# Substitutions in a minibinder against bacterial dihydrofolate reductase

The surface that this 66-residue minibinder covered on bacterial dihydrofolate reductase was formed by two helices and their neighbouring loops, with hydrophobic side chains lying among charged ones. All structures and changes in binding described here came from computation rather than measurement.

Target sequence: MIAAMAEDRVIGADNDMPWHLPADLKHFKQTTLGKPVIMGRKTYESIGRALPGRPNIVISTRKDYRLQDAQVVNSPQAALDNAQTLMSNDTQEVMIIGGGSIYSAFLDKADKLYLTHIDLQVEGDTQFPDYHSVANWQEVEKSEHQSDERNPHNYTFVTLQRQ

Starting binder: NREELKKELRKLAKKLYEKYKEKYKVKRKALEFFLVEIDEFEGSIEDLRKEVEQFKKDLKRMKELQ

In silico complex, binder last:
Amino acid sequence: MIAAMAEDRVIGADNDMPWHLPADLKHFKQTTLGKPVIMGRKTYESIGRALPGRPNIVISTRKDYRLQDAQVVNSPQAALDNAQTLMSNDTQEVMIIGGGSIYSAFLDKADKLYLTHIDLQVEGDTQFPDYHSVANWQEVEKSEHQSDERNPHNYTFVTLQRQ
Amino acid sequence: NREELKKELRKLAKKLYEKYKEKYKVKRKALEFFLVEIDEFEGSIEDLRKEVEQFKKDLKRMKELQ
């Protein structure tokens, strides 16, 4: 799973992203490029297109929901089955990219968390799940970054592996 | 030069977002993801201009997805 969050695991406010942090989205692209990505319908619609360079799988229970640039499936398990048919020799990972209900649906199966912790306090209505409560996670990589001209917040990239 | 063109096209993308934000309920996420595509773009100048035209079409399509 890959997610960026503000303090208190806030990931969204009113179905949108409450920050500007281009370095995080660069990291997101680099981490997901070439890998199947699984998302909810609302996440796809908020981005507005399939993410280039990656197979895109969108979960929706809406009847007749179809996309020209992404594969639509109707359940978390169907998304995993579809993703396995799209994996290449260069990747062994399927990336769960959100939103909140999608993260909750996949957390108990997640092997790795690619997290961005943004030093920002915002009010939000959607949180990343309390991942510490469901498993023990080993920190296998960490990278701390200070704010700069284009990135107005401090941020830390952390990779966690399920023990 | 490429960097000045990228700056110009990022400004255009922001203007398109502001124009359609309320009318089509365009999310900030759409703009932010596209700005990174501009930043990371390695193709020709002509292909980059086509990407911005496609962004405009994508914003209009978001009304239909709702």

The binder's second helix ran from the target's D16 loop, across L25, F28, I47 and L51, to K26 and K29. Its third helix lay near the target's E45 and R49. Each mutant was built on the best design so far, the incumbent, and compared with it.

## K29Q/E32S/L65K

With K29Q/E32S/L65K in place, the binder was predicted to fall far below the incumbent. In helix 2, its K29 had rested on the target's S46 and I47, and its E32 had hydrogen-bonded to H20. Its L65, in helix 3, had covered the target's Y44 and E45. The mutant had no reliable modelled placement, so its contacts were unknown.

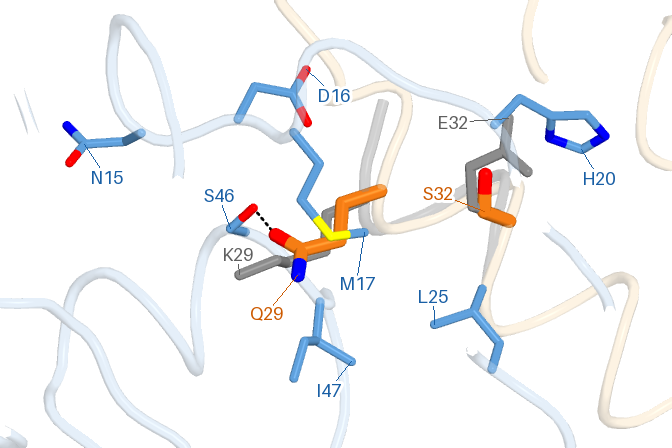
K29Q and E32S near the target's M17, H20, S46 and I47, with old side chains gray, new ones orange and target residues blue. The close-ups each come from a single predicted structure, whose polar contacts are dashed; the discussion ignores those that don't recur across predictions.

## K27T/R28M/E32T

Taking on K27T/R28M/E32T was predicted to cost the binder much of its binding. Its loop residue K27 had hydrogen-bonded to the target's D14 backbone, and R28, in helix 2, had lain against the target's W19 and H20. No trustworthy complex emerged. Removing positive charges beside an acidic loop may have hurt, but E32 had also changed again.

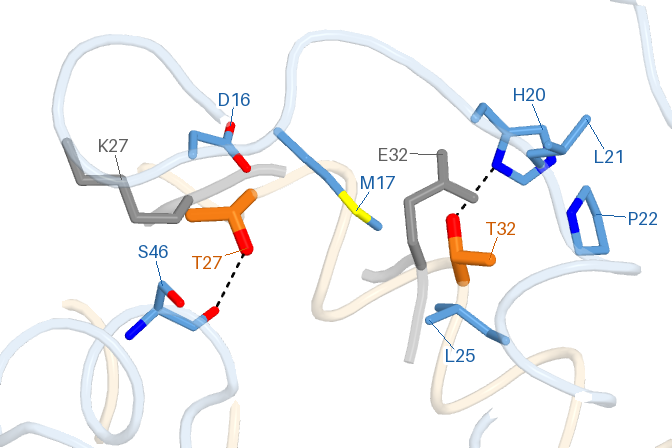
K27T and E32T beside the target's D16, M17, H20 and S46.

## R28I/K29I/E51K

R28I/K29I/E51K was a probable impairment on this target. Both isoleucines kept their backbone hydrogen bonds to the target's D16, but I28 no longer reached W19 or H20, and the binder's A30 lost its backbone bond to the target's S46. In helix 3, E51K removed a salt bridge to the target's R49, which the binder's E37 picked up. Branched side chains may have sat poorly against the loop.

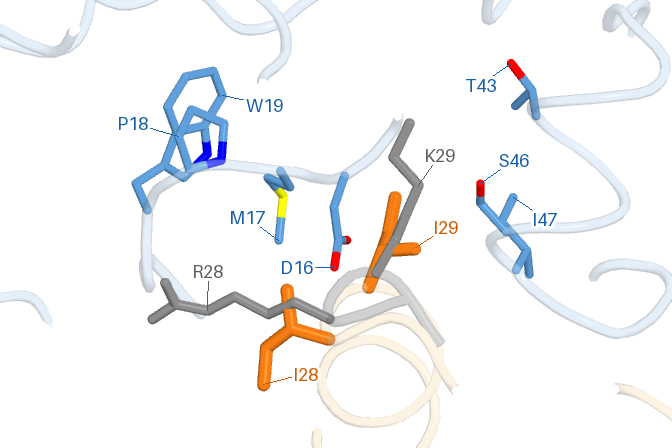
R28I and K29I near the target's D16, M17, W19, S46 and I47.

## K29S/F33Y/M62L

Set against the incumbent, K29S/F33Y/M62L showed superior predicted binding and was carried forward. The binder's S29 kept the backbone bond to the target's D16 and added one from its hydroxyl, while the neighbouring R28 now bonded to the backbone of the target's M17 and W19. In helix 2, Y33 filled the same patch as phenylalanine had: the target's L25, F28, I47 and L51. In helix 3, L62 kept contact with the target's G48 and traded S46 for E45. A small polar residue plausibly let the binder settle against the loop, though no substitution was tested alone.

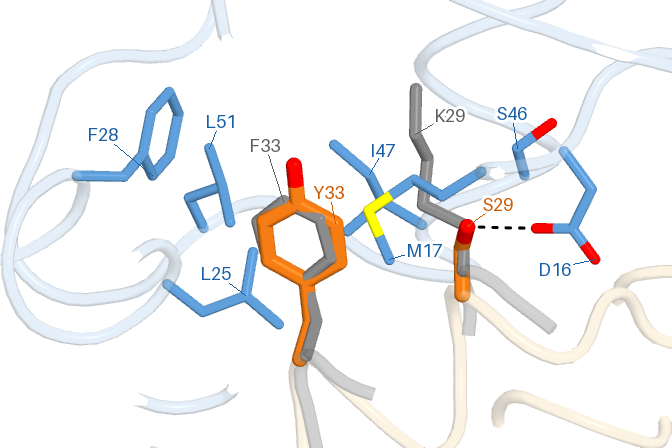
K29S and F33Y with the target's D16, M17, L25, F28, I47 and L51.

## A30L/F34Y/V36G

Carrying A30L/F34Y/V36G, the binder badly underperformed the incumbent in prediction and could not be positioned with confidence. In helix 2, A30 had bonded backbone to backbone with the target's S46, F34 had leaned on its R49, and V36 on its L25. Leucine might have crowded a close approach, while glycine both removes a packing side chain and tends to weaken helices.

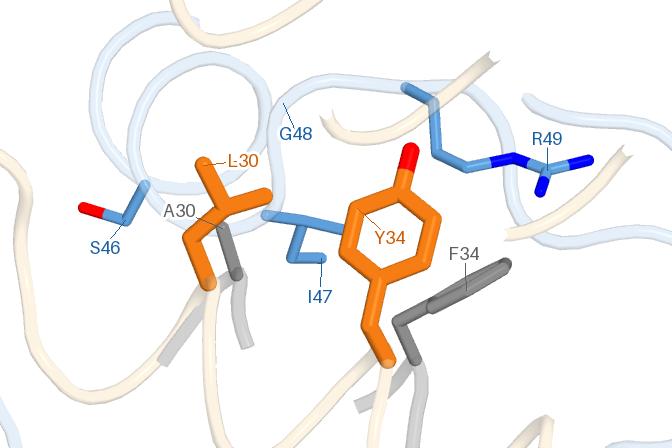
A30L and F34Y beside the target's S46, I47, G48 and R49.

## K25G/D39E/E40M

Adopting K25G/D39E/E40M left predicted binding essentially unchanged, and the incumbent stayed. The binder's loop position 25 had no lasting contact before or after. In helix 2, E39 preserved the salt bridge to the target's R150. M40 gave up a salt bridge to the target's K26 but lay along K26, K29 and Q30. Lysine has a long hydrocarbon stem, so packing may have compensated for the lost charge pair.

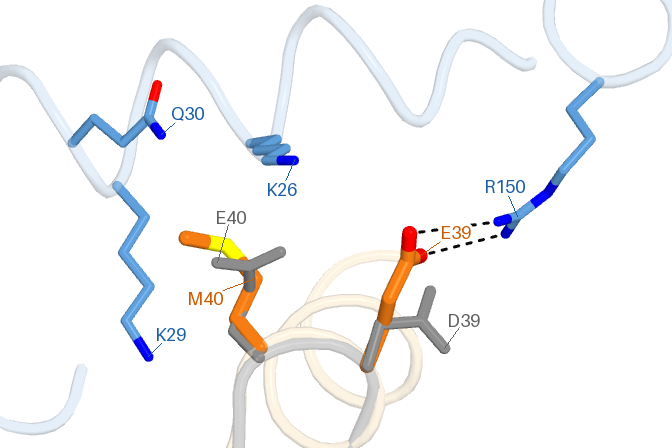
D39E and E40M with the target's K26, K29, Q30 and R150.

## E32W/Y33F/E37I

E32W/Y33F/E37I meant a probable severe impairment, with no dependable model of the complex. The binder's E37, in helix 2, had formed salt bridges with the target's K29 and R54, which isoleucine cannot make. Tryptophan also put a bulky ring where the binder's E32 had met the target's H20. Those changes obscured any effect of removing the Y33 hydroxyl.

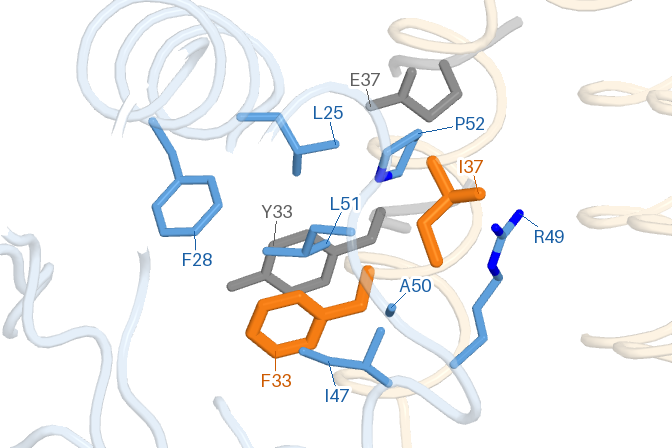
Y33F and E37I near the target's L25, F28, I47, L51 and P52.

## R28Y/R61E/L62V

Beside the incumbent, R28Y/R61E/L62V was computed to be far inferior, and its placement was uncertain. Tyrosine could hardly have reproduced the bonds from the binder's R28 side chain to the target's M17 and W19 backbone. In helix 3, R61E reversed a charge that had paired with the target's D69, and L62V shortened the side chain resting on its E45 and G48.

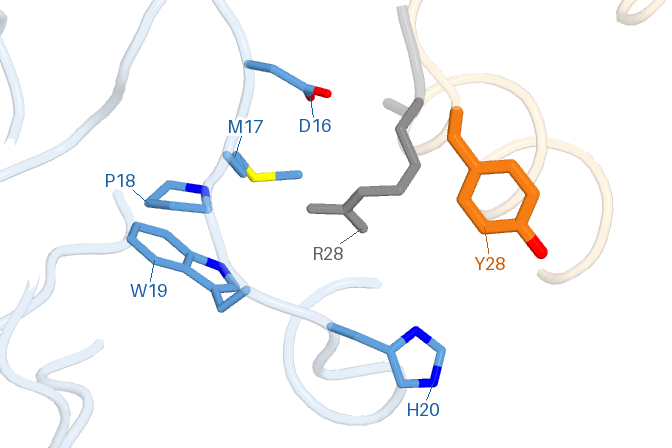
R28Y beside the target's D16, M17, P18, W19 and H20.

## K27V/S29T/E40K

With K27V/S29T/E40K, the binder was expected to trail the incumbent by a wide margin, and no convincing complex was found. Valine could not replace the salt bridge from the binder's K27 to the target's D14. Threonine kept a hydroxyl at position 29 but added a branch near the target's D16. E40K brought positive charge toward the target's K26 and K29, a likely repulsion.

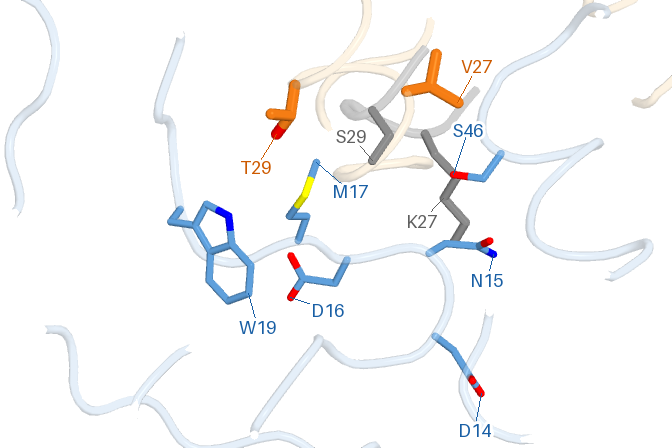
K27V and S29T near the target's D14, N15, D16 and S46.

## E32I/E51Q/Q66M

Switching to E32I/E51Q/Q66M brought a large predicted loss of binding and left the binder without a credible position. Isoleucine could not hydrogen-bond to the target's H20, and glutamine lacked the charge that had paired with its R49. The binder's terminal Q66 had only grazed the target's R62, making the other two substitutions likelier causes.

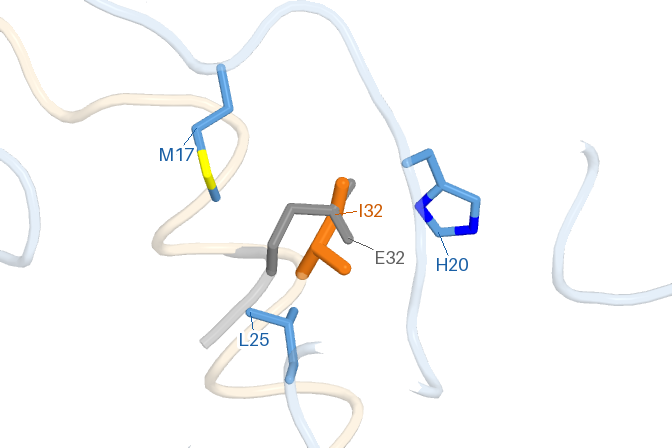
E32I beside the target's M17, H20 and L25.

## K15R/E40M/L59M

K15R/E40M/L59M was a probable improvement and became the incumbent. The binder's M40 again lay on the target's K26 and K29 without a salt bridge. Neither position 15, in helix 1, nor 59, in helix 3, touched the target steadily before or after. The binder's S29 gained contact with the target's M17, while its L65 left E45.

The contacts did not readily explain the gain. Because E40M had also appeared in a neutral mutant, the other substitutions may have helped indirectly, through the binder's own fold.

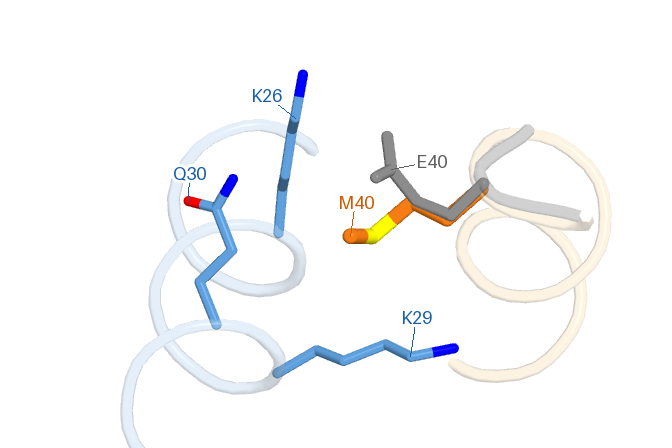
E40M against the target's K26, K29 and Q30.

## E32K/L62K/Q66H

Compared with the new incumbent, E32K/L62K/Q66H had greatly inferior predicted binding. The binder's K32 lost the target's H20 and bonded to the W19 backbone instead, while its R28 let go of that backbone and M17's. Lysine may have competed with arginine there. Neither K62 nor H66 held a lasting contact, so the leucine's packing on the target's E45 and G48 was gone too.

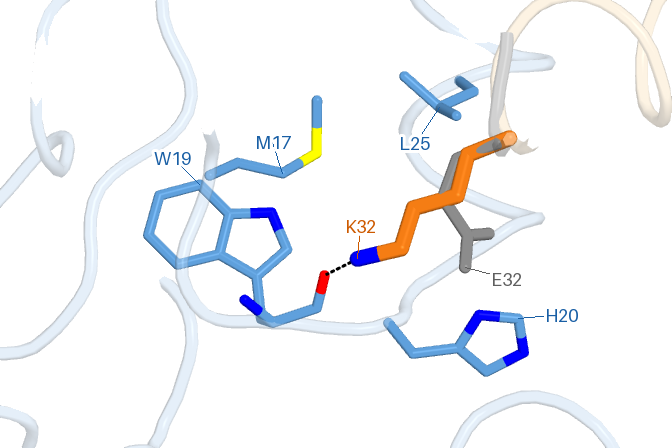
E32K near the target's M17, W19, H20 and L25.

## K27E/Y33F/L65Q

With K27E/Y33F/L65Q in place, the binder underperformed the incumbent in prediction. Its E27 gained a hydrogen bond to the target's S46 but lost the bonds to D14 and put negative charge near D16. Its F33 still occupied the hydrophobic patch, while Q65 only brushed the target's L67, where leucine had packed. The charge reversal seemed the most direct explanation, though it was not isolated.

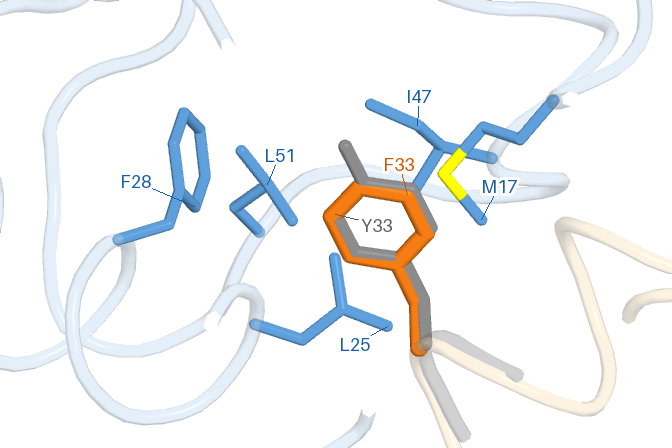
Y33F among the target's M17, L25, F28, I47 and L51.

## E32T/Y33I/D39Y

Giving the binder E32T/Y33I/D39Y produced a steep predicted drop, with no reliable arrangement on the target. Threonine was probably too short to reach the target's H20, isoleucine offered less surface than a ring to the patch around F28, and tyrosine could not form the salt bridge to R150.

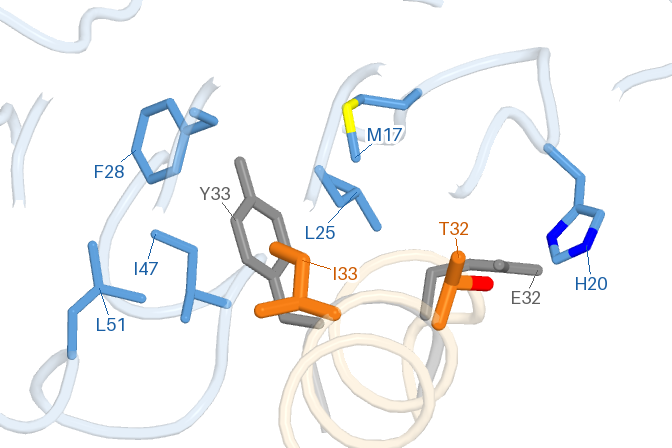
E32T and Y33I near the target's H20, L25, F28, I47 and L51.

## A30L/D39E/L65K

A30L/D39E/L65K was a probable major impairment. The binder's L30 kept the backbone bond to the target's S46 and also touched G48, and its E39 still paired with R150. K65 swapped packing on the target's L67 for a bond to the R66 backbone. However, the binder's K27 came away from the target's N15 and S46, and its R28 lost the bond to M17.

Since D39E had been tolerated in an earlier mutant, suspicion fell on A30L and L65K. Extra bulk at position 30 may have shifted the start of helix 2.

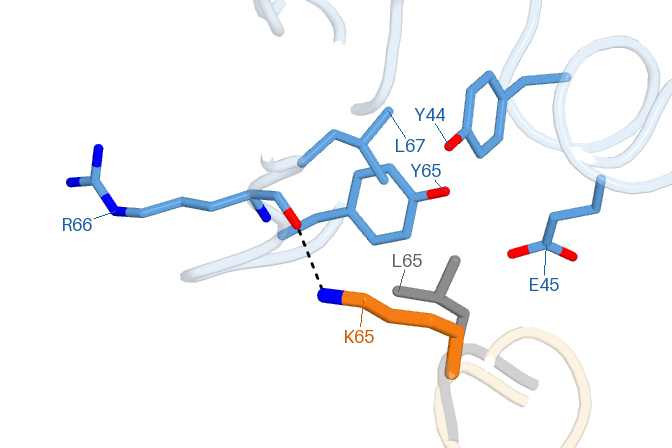
L65K near the target's Y44, E45, R66 and L67.

## F34D/D39A/L62Y

Judged against the incumbent, F34D/D39A/L62Y was far inferior in predicted binding and could not be placed dependably. The binder lost the ring that had rested on the target's R49 and the acid that had paired with R150. Tyrosine may also have been too large for the leucine's place beside the target's E45 and G48.

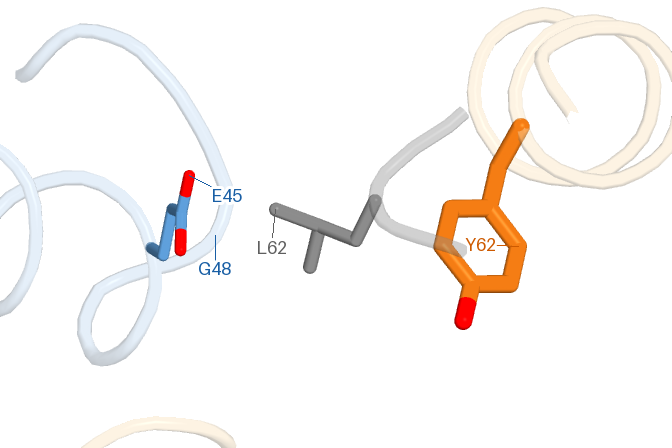
L62Y beside the target's E45 and G48, with the mutant laid onto the earlier design's pose.

## R28A/Y33F/L62F

Bearing R28A/Y33F/L62F, the binder was predicted to do much worse than the incumbent. Its A28 kept the backbone bond to the target's D16 but had no means of bonding to M17 and W19. Its F33 retained the hydrophobic contacts, whereas F62 touched the target's G48 but not E45, and L65 slipped off the target's L67. The fit apparently loosened on both sides of the aromatic ring.

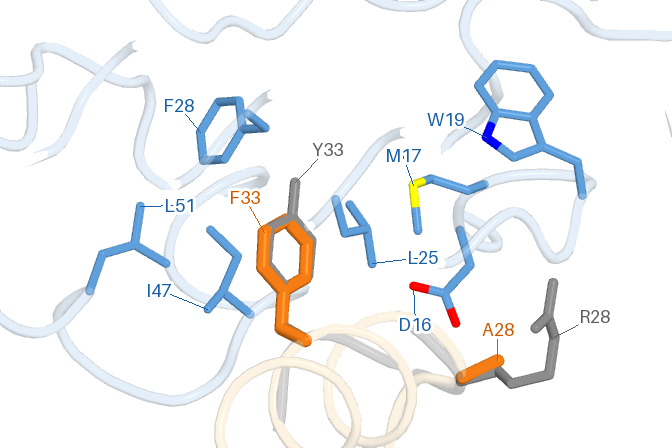
R28A and Y33F with the target's D16, M17, W19, L25 and F28.

## What this target wants from a binder

The best design combined K29S/F33Y/M62L with K15R/E40M/L59M. It had a confidently modelled interface and far better predicted binding than the start.

Final binder: NREELKKELRKLAKRLYEKYKEKYKVKRSALEYFLVEIDMFEGSIEDLRKEVEQFKKDMKRLKELQ

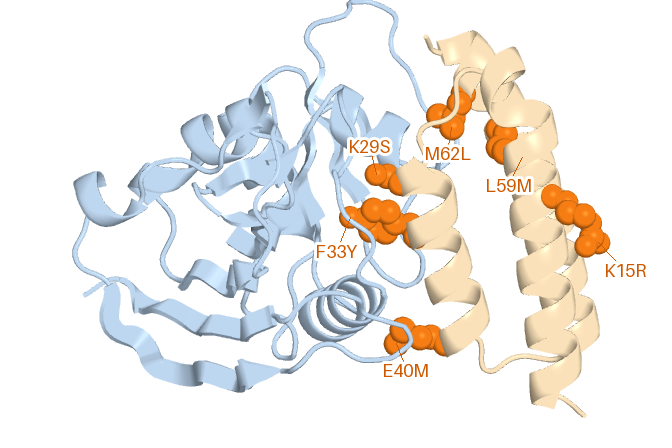
The whole final complex, with the target pale blue, the binder pale orange and side chains that differ from the start as orange spheres.

Substitutions always came in groups, so these preferences are inferences. Against the target's loop from D14 to H20, the predictions favored a binder with lysine at 27, arginine at 28, a small hydrogen-bonding serine at 29 and glutamate at 32. Every mutant that replaced K27, R28 or E32 fared worse. Alanine suited position 30, whose backbone met the target's S46.

For the target's L25, F28, I47 and L51, they favored an aromatic ring at binder position 33. Tyrosine was retained, although phenylalanine made similar contacts and the hydroxyl's value remained unproven. Hydrophobic side chains at 34 and 36 and leucines at 62 and 65 extended the packing, and methionine suited position 40.

Around the edge, they favored acids at binder positions 37, 39 and 51, facing the target's K29 and R54, R150, and R49 respectively, and arginine at 61, facing its D69. They disfavored reversing these charges, placing an acid at 27, adding bulk at 30, and putting a ring or a lysine at 62.